Interviewer: A methionine sits just past a short loop, amid a site built mostly from strands. It belongs to an Acinetobacter C-type lysozyme inhibitor domain-containing protein, whose sequence is: MKYFLSLTLLVLAMTGCTSSPKTETLQDKATRNTSADTQVLKFSGPNGLLIFLKSSDNFETALMTDNSGMVYRLKQTVAGSGIRLANNNGVSIHFKRGEGVVEFVKDQPISITEVK

The starting nanobody, numbered sequentially rather than by an antibody scheme, is: QVQLQESGGGLVQAGGSLRLSCAKSGRGGEILFMGWFRQAPGKEREFVAAINDLVDSTNYADSVKGRFTILRDKGMNTAYLQMNSLEPEDTAVYYCAASLLNLSDGKIYRFWGQGTQVTVSS

The two are predicted to dock like this:
């Protein structure tokens, strides 16, 4: 009910008024809000290392935490493949489908594997 | 000034139980992580158990799974570690730690308690 009715009425009104991009309609809001957008990835590494990576913007930014309770704010950086996030203090994580590397100190890589 | 205060440590016979408490006091932000670590004489401090509110998970070290349970009192800023089936190798100073988001500056800060001794006799 809510999705169908709102979408139809708003779209028709917009086509009569302008050629501008769709206004932020109830359809756009409802579709975007139903996704929730929050994603959490879990990785394991050597010596019992656990890493969680949480993002609400498809990994444009993320919070990374480990089992010691340290939390790092990271931003996506340029990468040839997969996703790489980093801060300005030498902390980074780079992963693609199930495999990755984390650095808590620049140039000291630790291999990690995604856990389901 | 955020402070963490542990309590509930002591001497117990092997096979016994203890319940540790960690209370956060002082003005602080949102708790993202609250957990327990321990350090036995001559060893490195090691992770025991935590509630990680950032990712809605509870995690335990392999050595304590099935014997220890971490709980948090809703709205009271207190965490508990229920320790059952205690063994002499559980003897250590147990430390509480928390990570908090400070809402006024958006930064994340980490705090440690002073520690509480747990001694398990055979």
């Amino acid at each position: 009910m809510k999705y169908f009715l709102s979408l139809t009425l708003l779209v028709l009104a917009m086509t009569g008024c302008t050629s501008s991009p769709k206004t932020e309609t109830l359809q756009d809001k409802a579709t975007r809000n139903t996704s929730a957008d929050t994603q959490v990835l879990k990785f394991s590494g050597p010596n019992g290392l656990l890493i969680f990576l949480k993002s609400s913007d498809n990994f444009e930014t993320a919070l990374m935490t480990d089992n010691s309770g340290m939390v790092y704010r990271l931003k996506q950086t340029v990468a040839g493949s997969g996703i790489r996030l980093a801060n300005n203090n030498g902390v980074s994580i780079h992963f693609k489908r199930g495999e990755g590397v984390v650095e808590f100190v620049k140039d000291q890589p630790i291999s990690i594997t995604e856990v389901k | 000034q955020v402070q963490l205060q542990e309590s509930g440590g002591g001497l117990v016979q092997a096979g016994g139980s203890l319940r540790l408490s960690c209370a956060k006091s002082g003005r602080g932000g949102e708790i993202l992580f609250m957990g327990w670590f321990r350090q036995a004489p001559g060893k490195e401090r090691e992770f025991v158990a935590a509630i990680n509110d950032l990712v809605d998970s509870t995690n335990y070290a392999d050595s304590v799974k099935g014997r220890f349970t971490i709980l948090r009192d809703k709205g009271m800023n207190t965490a508990y570690l229920q320790m059952n089936s205690l063994e002499p190798e559980d003897t250590a100073v147990y430390y509480c730690a928390a990570s908090l988001l400070n809402l006024s500056d958006g930064k994340i800060y980490r705090f440690w308690g002073q520690g509480t001794q747990v001694t398990v006799s055979s």

How does it meet that methionine?

Designer: Binder R110, in CDR3, rests against it at target position M70, while CDR2 covers target F52, K54, L63 and T65. All structures and outcomes here are computed, with no measurement behind them.

Interviewer: The first trial pairs N59→I in CDR2 with I108→E in CDR3.

Designer: That is expected to hurt. Originally, N59 touches target F52 and I108 touches target V71. The variant has no reliable placement. A charge beside valine may be unfavorable, but neither change is tested alone.

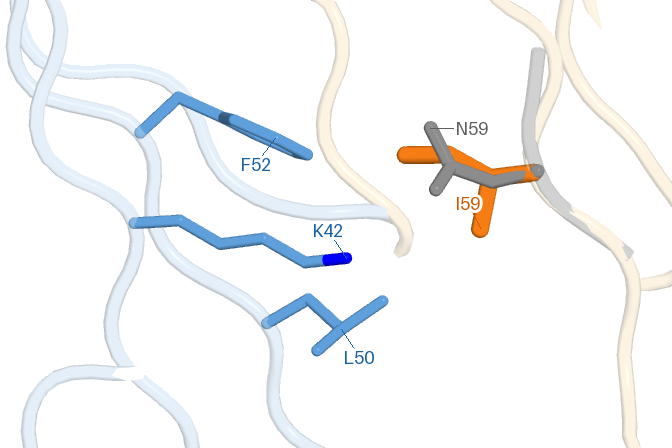
N59→I near target K42, L50 and F52, with the old side chain gray, the new one orange and target residues blue. These views use one predicted model apiece and draw its polar contacts as dashes; a bond that most other predictions lack is treated as absent in the text.

Interviewer: What about I108→F with R110→W, both in CDR3?

Designer: The pair is predicted to impair binding. Besides touching target M70, R110 hydrogen-bonds to the target's S68 backbone. Bulky rings may fit poorly here, though the model is too uncertain to show it.

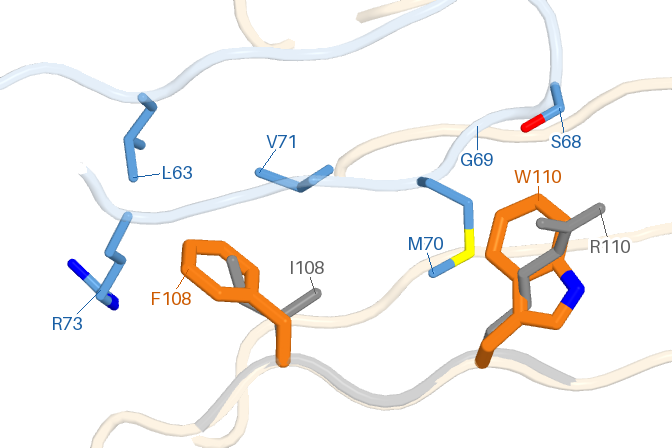
R110→W and I108→F near target S68, M70 and V71.

Interviewer: And L54→V in CDR2, with S99→H and R110→A in CDR3?

Designer: Affinity is expected to fall. In the running best, binder L54 lies against target K54, L63 and T65, and S99 bonds to the target's G69 backbone. Alanine cannot supply R110's hydrogen bond, but no dependable complex emerges to single out a cause.

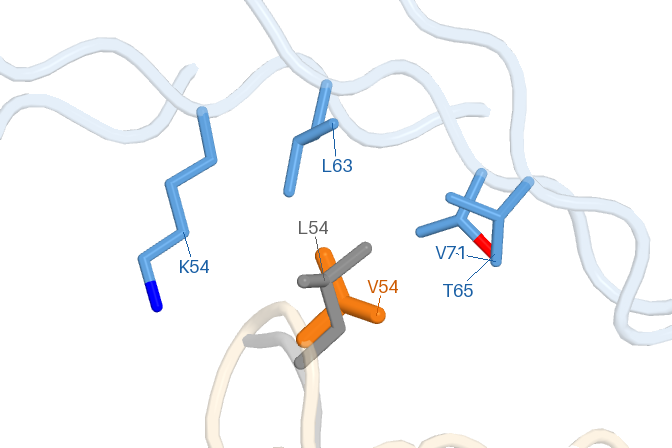
L54→V beside target K54, L63, T65 and V71.

Interviewer: How does L101→N fare in CDR3?

Designer: It is predicted to impair binding. The leucine only grazes target R73, which hardly explains why the asparagine variant cannot be placed reliably.

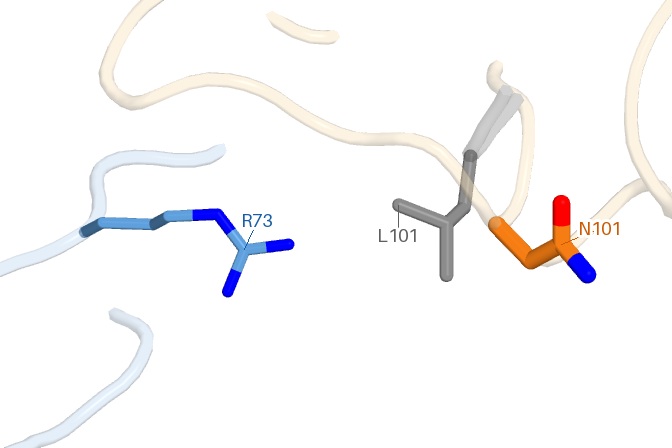
L101→N near target R73.

Interviewer: Take V55→M in CDR2 together with R110→W.

Designer: These are expected to hurt. V55 nestles against target V40, F52 and K54, and the variant's docking is unresolved. R110→W has now featured in two setbacks, though never by itself.

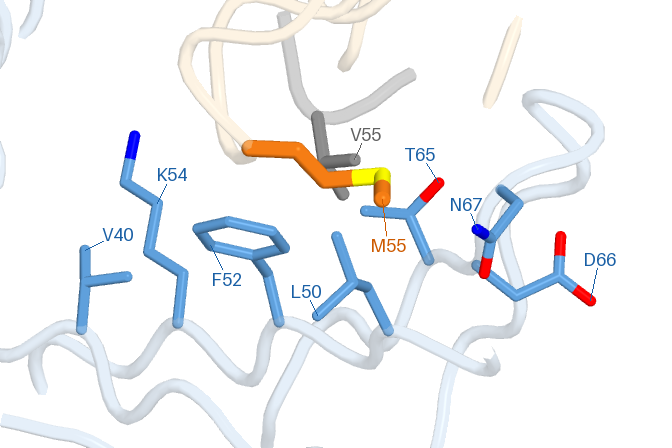
V55→M near target V40, F52, K54 and T65.

Interviewer: What does S99→H do alone?

Designer: It is predicted to improve binding, and joins the running best. Histidine keeps serine's hydrogen bond to the target's G69 backbone and also leans on that residue, plausibly because glycine leaves room for a ring. The binder repositions, bringing V55 against target T65, S57 against target F52 and N59 against target L50.

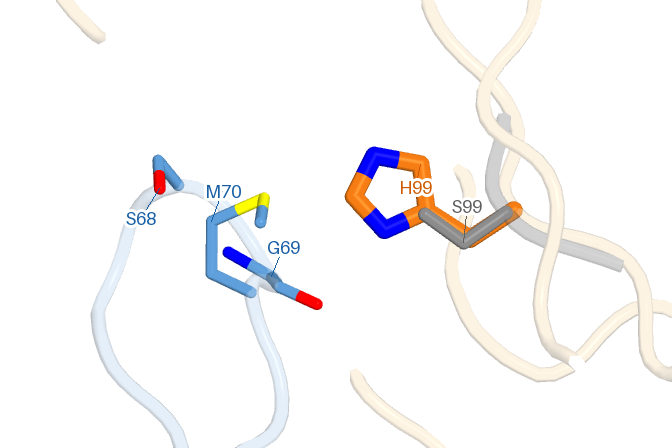
S99→H beside target S68, G69 and M70.

Interviewer: Next are L101→Y and G106→V in CDR3.

Designer: Together they are expected to reduce affinity sharply. L101 has no lasting target contact, and G106 just brushes target R73. With no trustworthy new arrangement, I can only suspect that the loop needs glycine's flexibility.

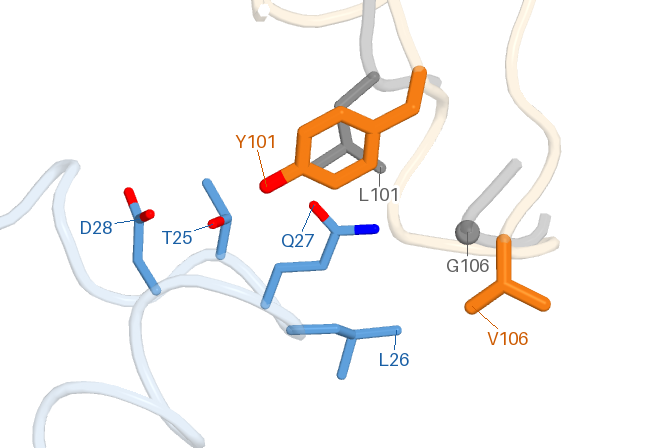
G106→V and L101→Y, shown with target T25, L26, Q27 and D28.

Interviewer: What about L32→V in CDR1, with N52→D and V55→I in CDR2?

Designer: That set is expected to hurt badly, and leaves the docking uncertain. L32 has no regular target partner, V55 sits against the patch around target F52, and N52 hydrogen-bonds to target T65. Aspartate lacks asparagine's side-chain donor, which is one possible cause.

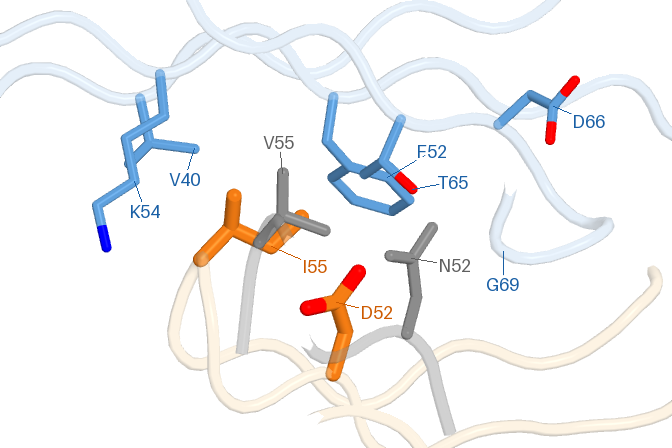
V55→I and N52→D near target F52, K54 and T65.

Interviewer: And I108→V by itself?

Designer: It is predicted to impair binding severely. Isoleucine touches target V71, whereas the valine variant finds no convincing fit. In this setting, losing one carbon may leave too little reach.

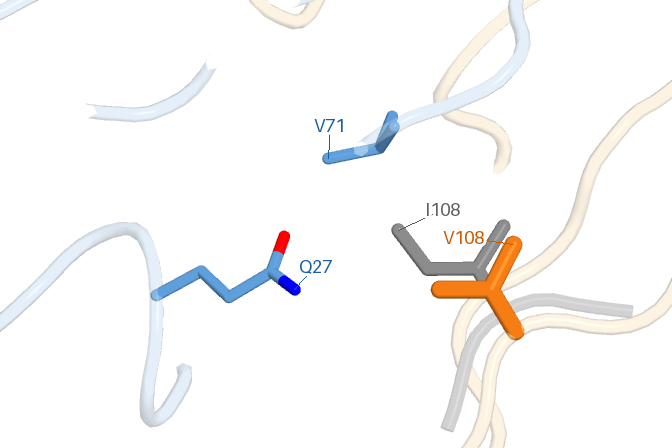
I108→V with target Q27 and V71.

Interviewer: How about T58→I in CDR2 and D105→S in CDR3?

Designer: They are expected to help, and both are kept. The binder settles differently, yet neither position holds a consistent target contact before or after, so contacts do not explain the gain.

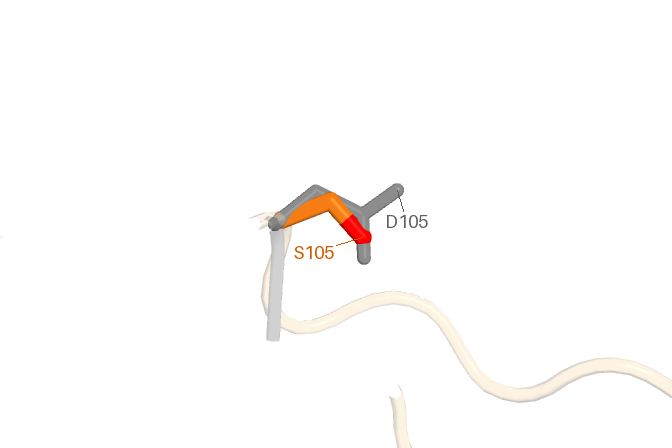
D105→S, with no target residue close enough to draw.

Interviewer: Now D53→S in CDR2, with S104→R and I108→V in CDR3.

Designer: A large drop in affinity is expected, with no credible complex. Of the original residues, only I108 steadily touches the target, at V71. Shortening it is a suspect, given the earlier trial.

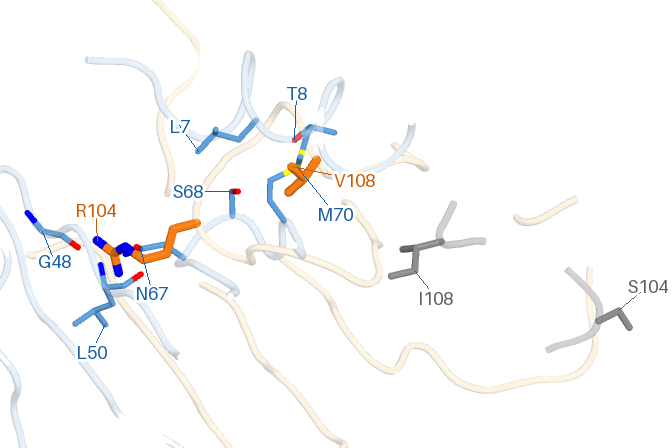
I108→V and S104→R, shown with target N67, S68 and M70.

Interviewer: Suppose F33→A in CDR1 accompanies L54→V and I108→V.

Designer: That combination is predicted to improve binding, and all three carry forward. A33 gives up phenylalanine's contact with target S68 but still meets G69. Binder V54 keeps its backbone hydrogen bond to target K54 and its contacts with L63, T65 and V71, and now also rests against K54. V108 reaches target R73 as well as V71.

The binder reseats, with L32 meeting target L63 and V71, and framework F37 meeting target M70. Meanwhile S57, N59 and H99 stop leaning on target F52, L50 and G69, respectively. Smaller side chains may permit this fit collectively, so valine's value at 108 seems to depend on its surroundings.

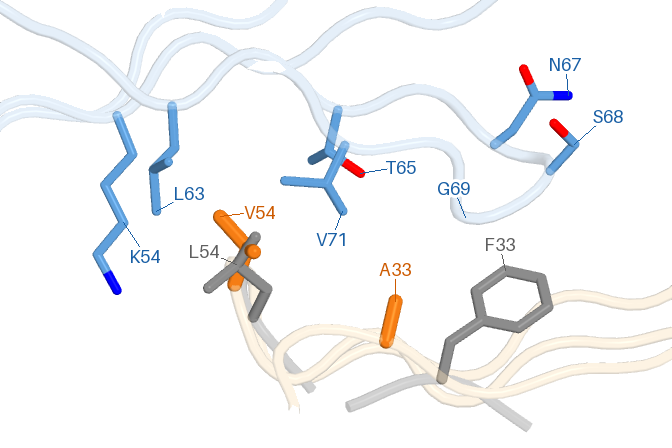
L54→V and F33→A near target K54, L63, T65, S68 and G69.

Interviewer: What follows from H99→W and R110→Y in CDR3?

Designer: They are expected to hurt greatly. By now H99 bonds to the target backbone at G69 and V71 and lies against M70 and V71, while R110 touches target M70 and bonds to Y72. The replacements may not reproduce that polar geometry, but their placement is unreliable.

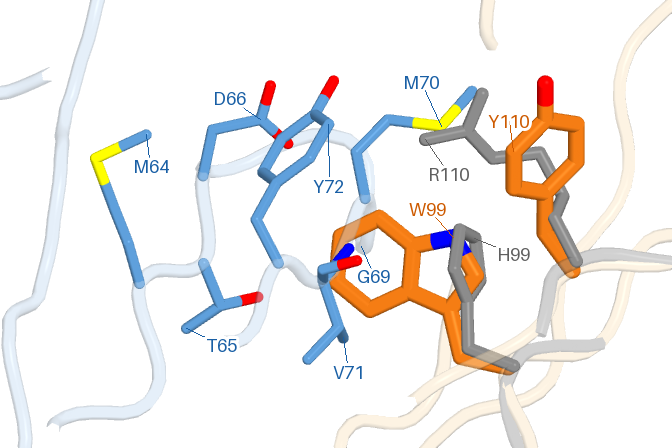
H99→W and R110→Y near target G69, M70, V71 and Y72.

Interviewer: Consider L32→F in CDR1, A50→W in CDR2 and K107→H in CDR3.

Designer: Binding is predicted to be strongly impaired. L32 fits against target L63 and V71, A50 skims target S68 and G69, and K107 hardly reaches target R73. Added rings could crowd the interface, though no clear docking confirms that.

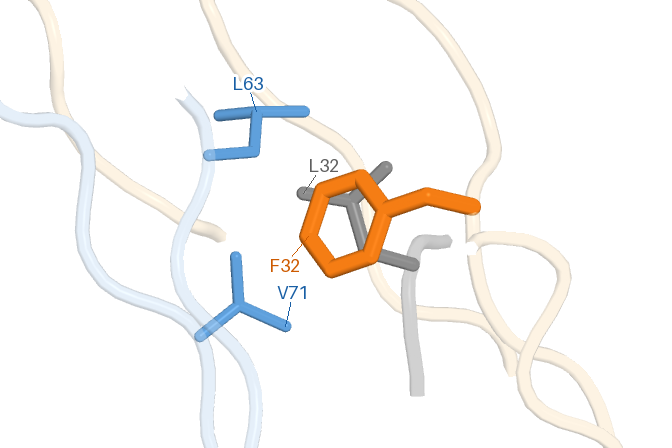
L32→F beside target L63 and V71.

Interviewer: And V55→I with K107→D?

Designer: These are expected to enhance affinity, and enter the running best. Isoleucine preserves valine's contacts with target F52 and T65. Aspartate replaces a positive charge near target R73 with a negative one, forming a salt bridge. Binder N59 also gains a hydrogen bond to the target's N67 backbone. The charge pairing is an appealing explanation, but it is not isolated.

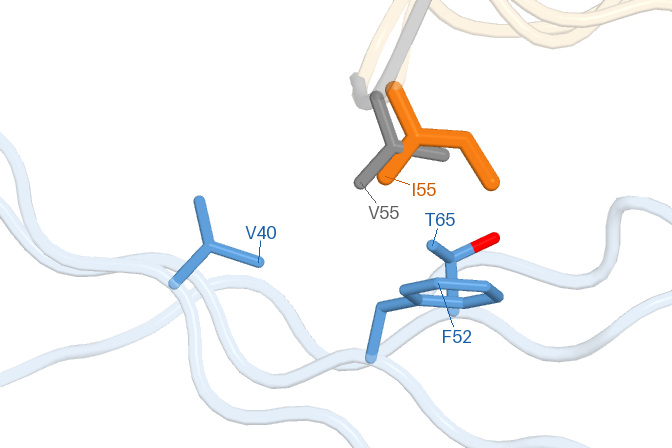
V55→I beside target V40, F52 and T65.

Interviewer: What does H99→K do in CDR3?

Designer: It is predicted to impair binding markedly. Histidine sits against target M70 and V71 and bonds to the V71 backbone, while lysine yields no settled complex. A compact polar ring probably suits this spot better than a flexible, charged chain.

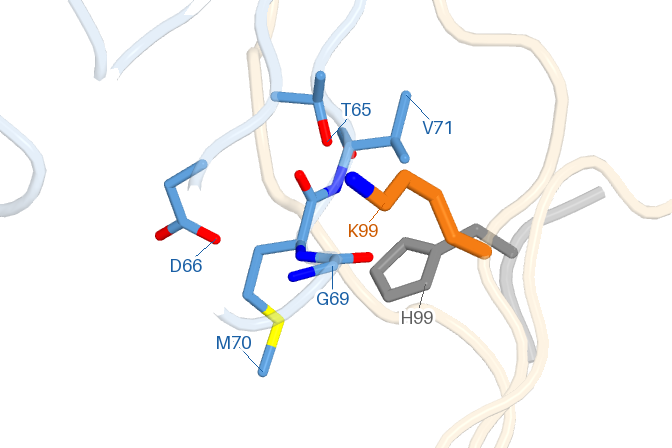
H99→K near target G69, M70 and V71.

Interviewer: How about L32→Y, N52→T and D107→N, one in each CDR?

Designer: Affinity is expected to fall steeply. Neutral asparagine cannot keep the salt bridge to target R73. The other changes may disturb L32's fit against target L63 and V71 and N52's bond to target T65. Without a dependable structure, their shares are unknown.

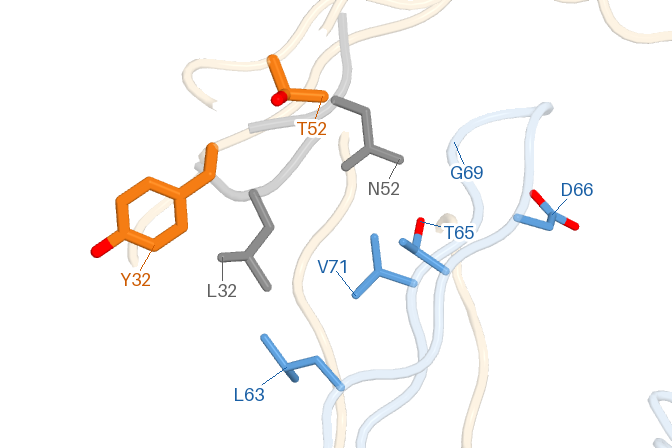
L32→Y and N52→T near target L63, T65 and V71.

Interviewer: And L32→A with A50→K and N52→G in CDR2?

Designer: Those are expected to hurt substantially, leaving the binder's position in doubt. Alanine trims the side chain touching target L63 and V71, glycine removes the one at target T65, and lysine adds bulk and charge near target S68 and G69. Any could contribute.

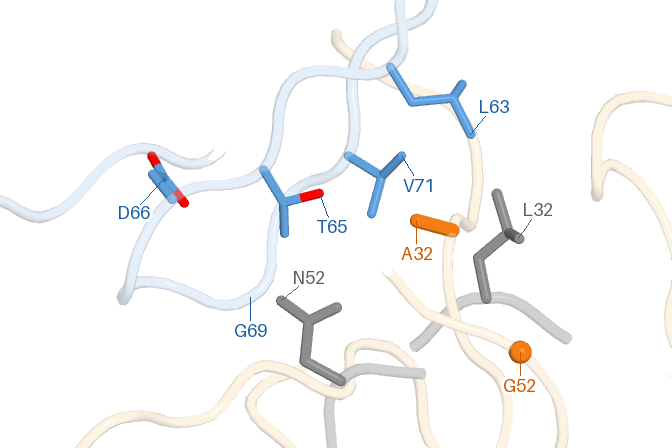
L32→A and N52→G near target L63, T65 and V71.

Interviewer: Which design comes out best overall?

Designer: The one carrying F33→A, L54→V, V55→I, T58→I, S99→H, D105→S, K107→D and I108→V. It is predicted to bind far better than the start, with a confidently modelled interface. Its sequence is: QVQLQESGGGLVQAGGSLRLSCAKSGRGGEILAMGWFRQAPGKEREFVAAINDVIDSINYADSVKGRFTILRDKGMNTAYLQMNSLEPEDTAVYYCAAHLLNLSSGDVYRFWGQGTQVTVSS

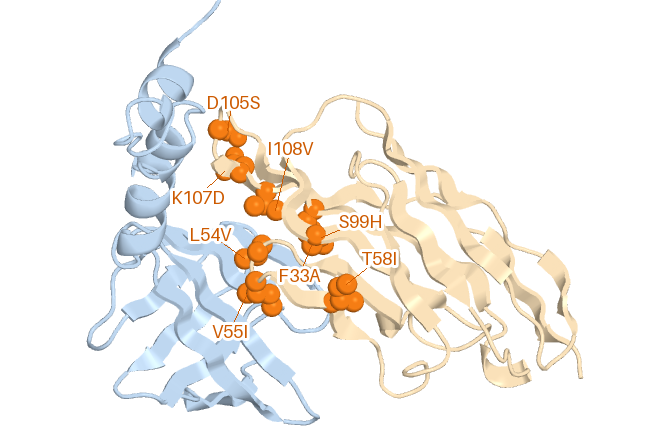
The final complex, with the target pale blue, the binder pale orange and side chains that differ from the start as orange spheres.

Interviewer: What does this target want from a binder?

Designer: The predictions favor modest aliphatic side chains over the target's F52, L63, T65 and V71, supplied by binder L32, V54, I55 and V108. Around target M70 they favor binder H99, which has the clearest individual support, alongside R110 and framework F37 and W112.

Polar contacts complete the modelled fit. Binder N52 bonds to target T65, N59 to the target's N67 backbone and H99 to its V71 backbone. The binder's own backbone at V54 and G106 bonds to target K54 and R73, and acidic D107 pairs with R73.

The predictions discourage lysine at binder position 99 and asparagine at 101. More tentatively, since those changes come in groups, they discourage aromatic rings at 32 or 110 and replacing N52. They also argue against shortening position 108 on its own, as valine there features in a gain only when 33 and 54 shrink too.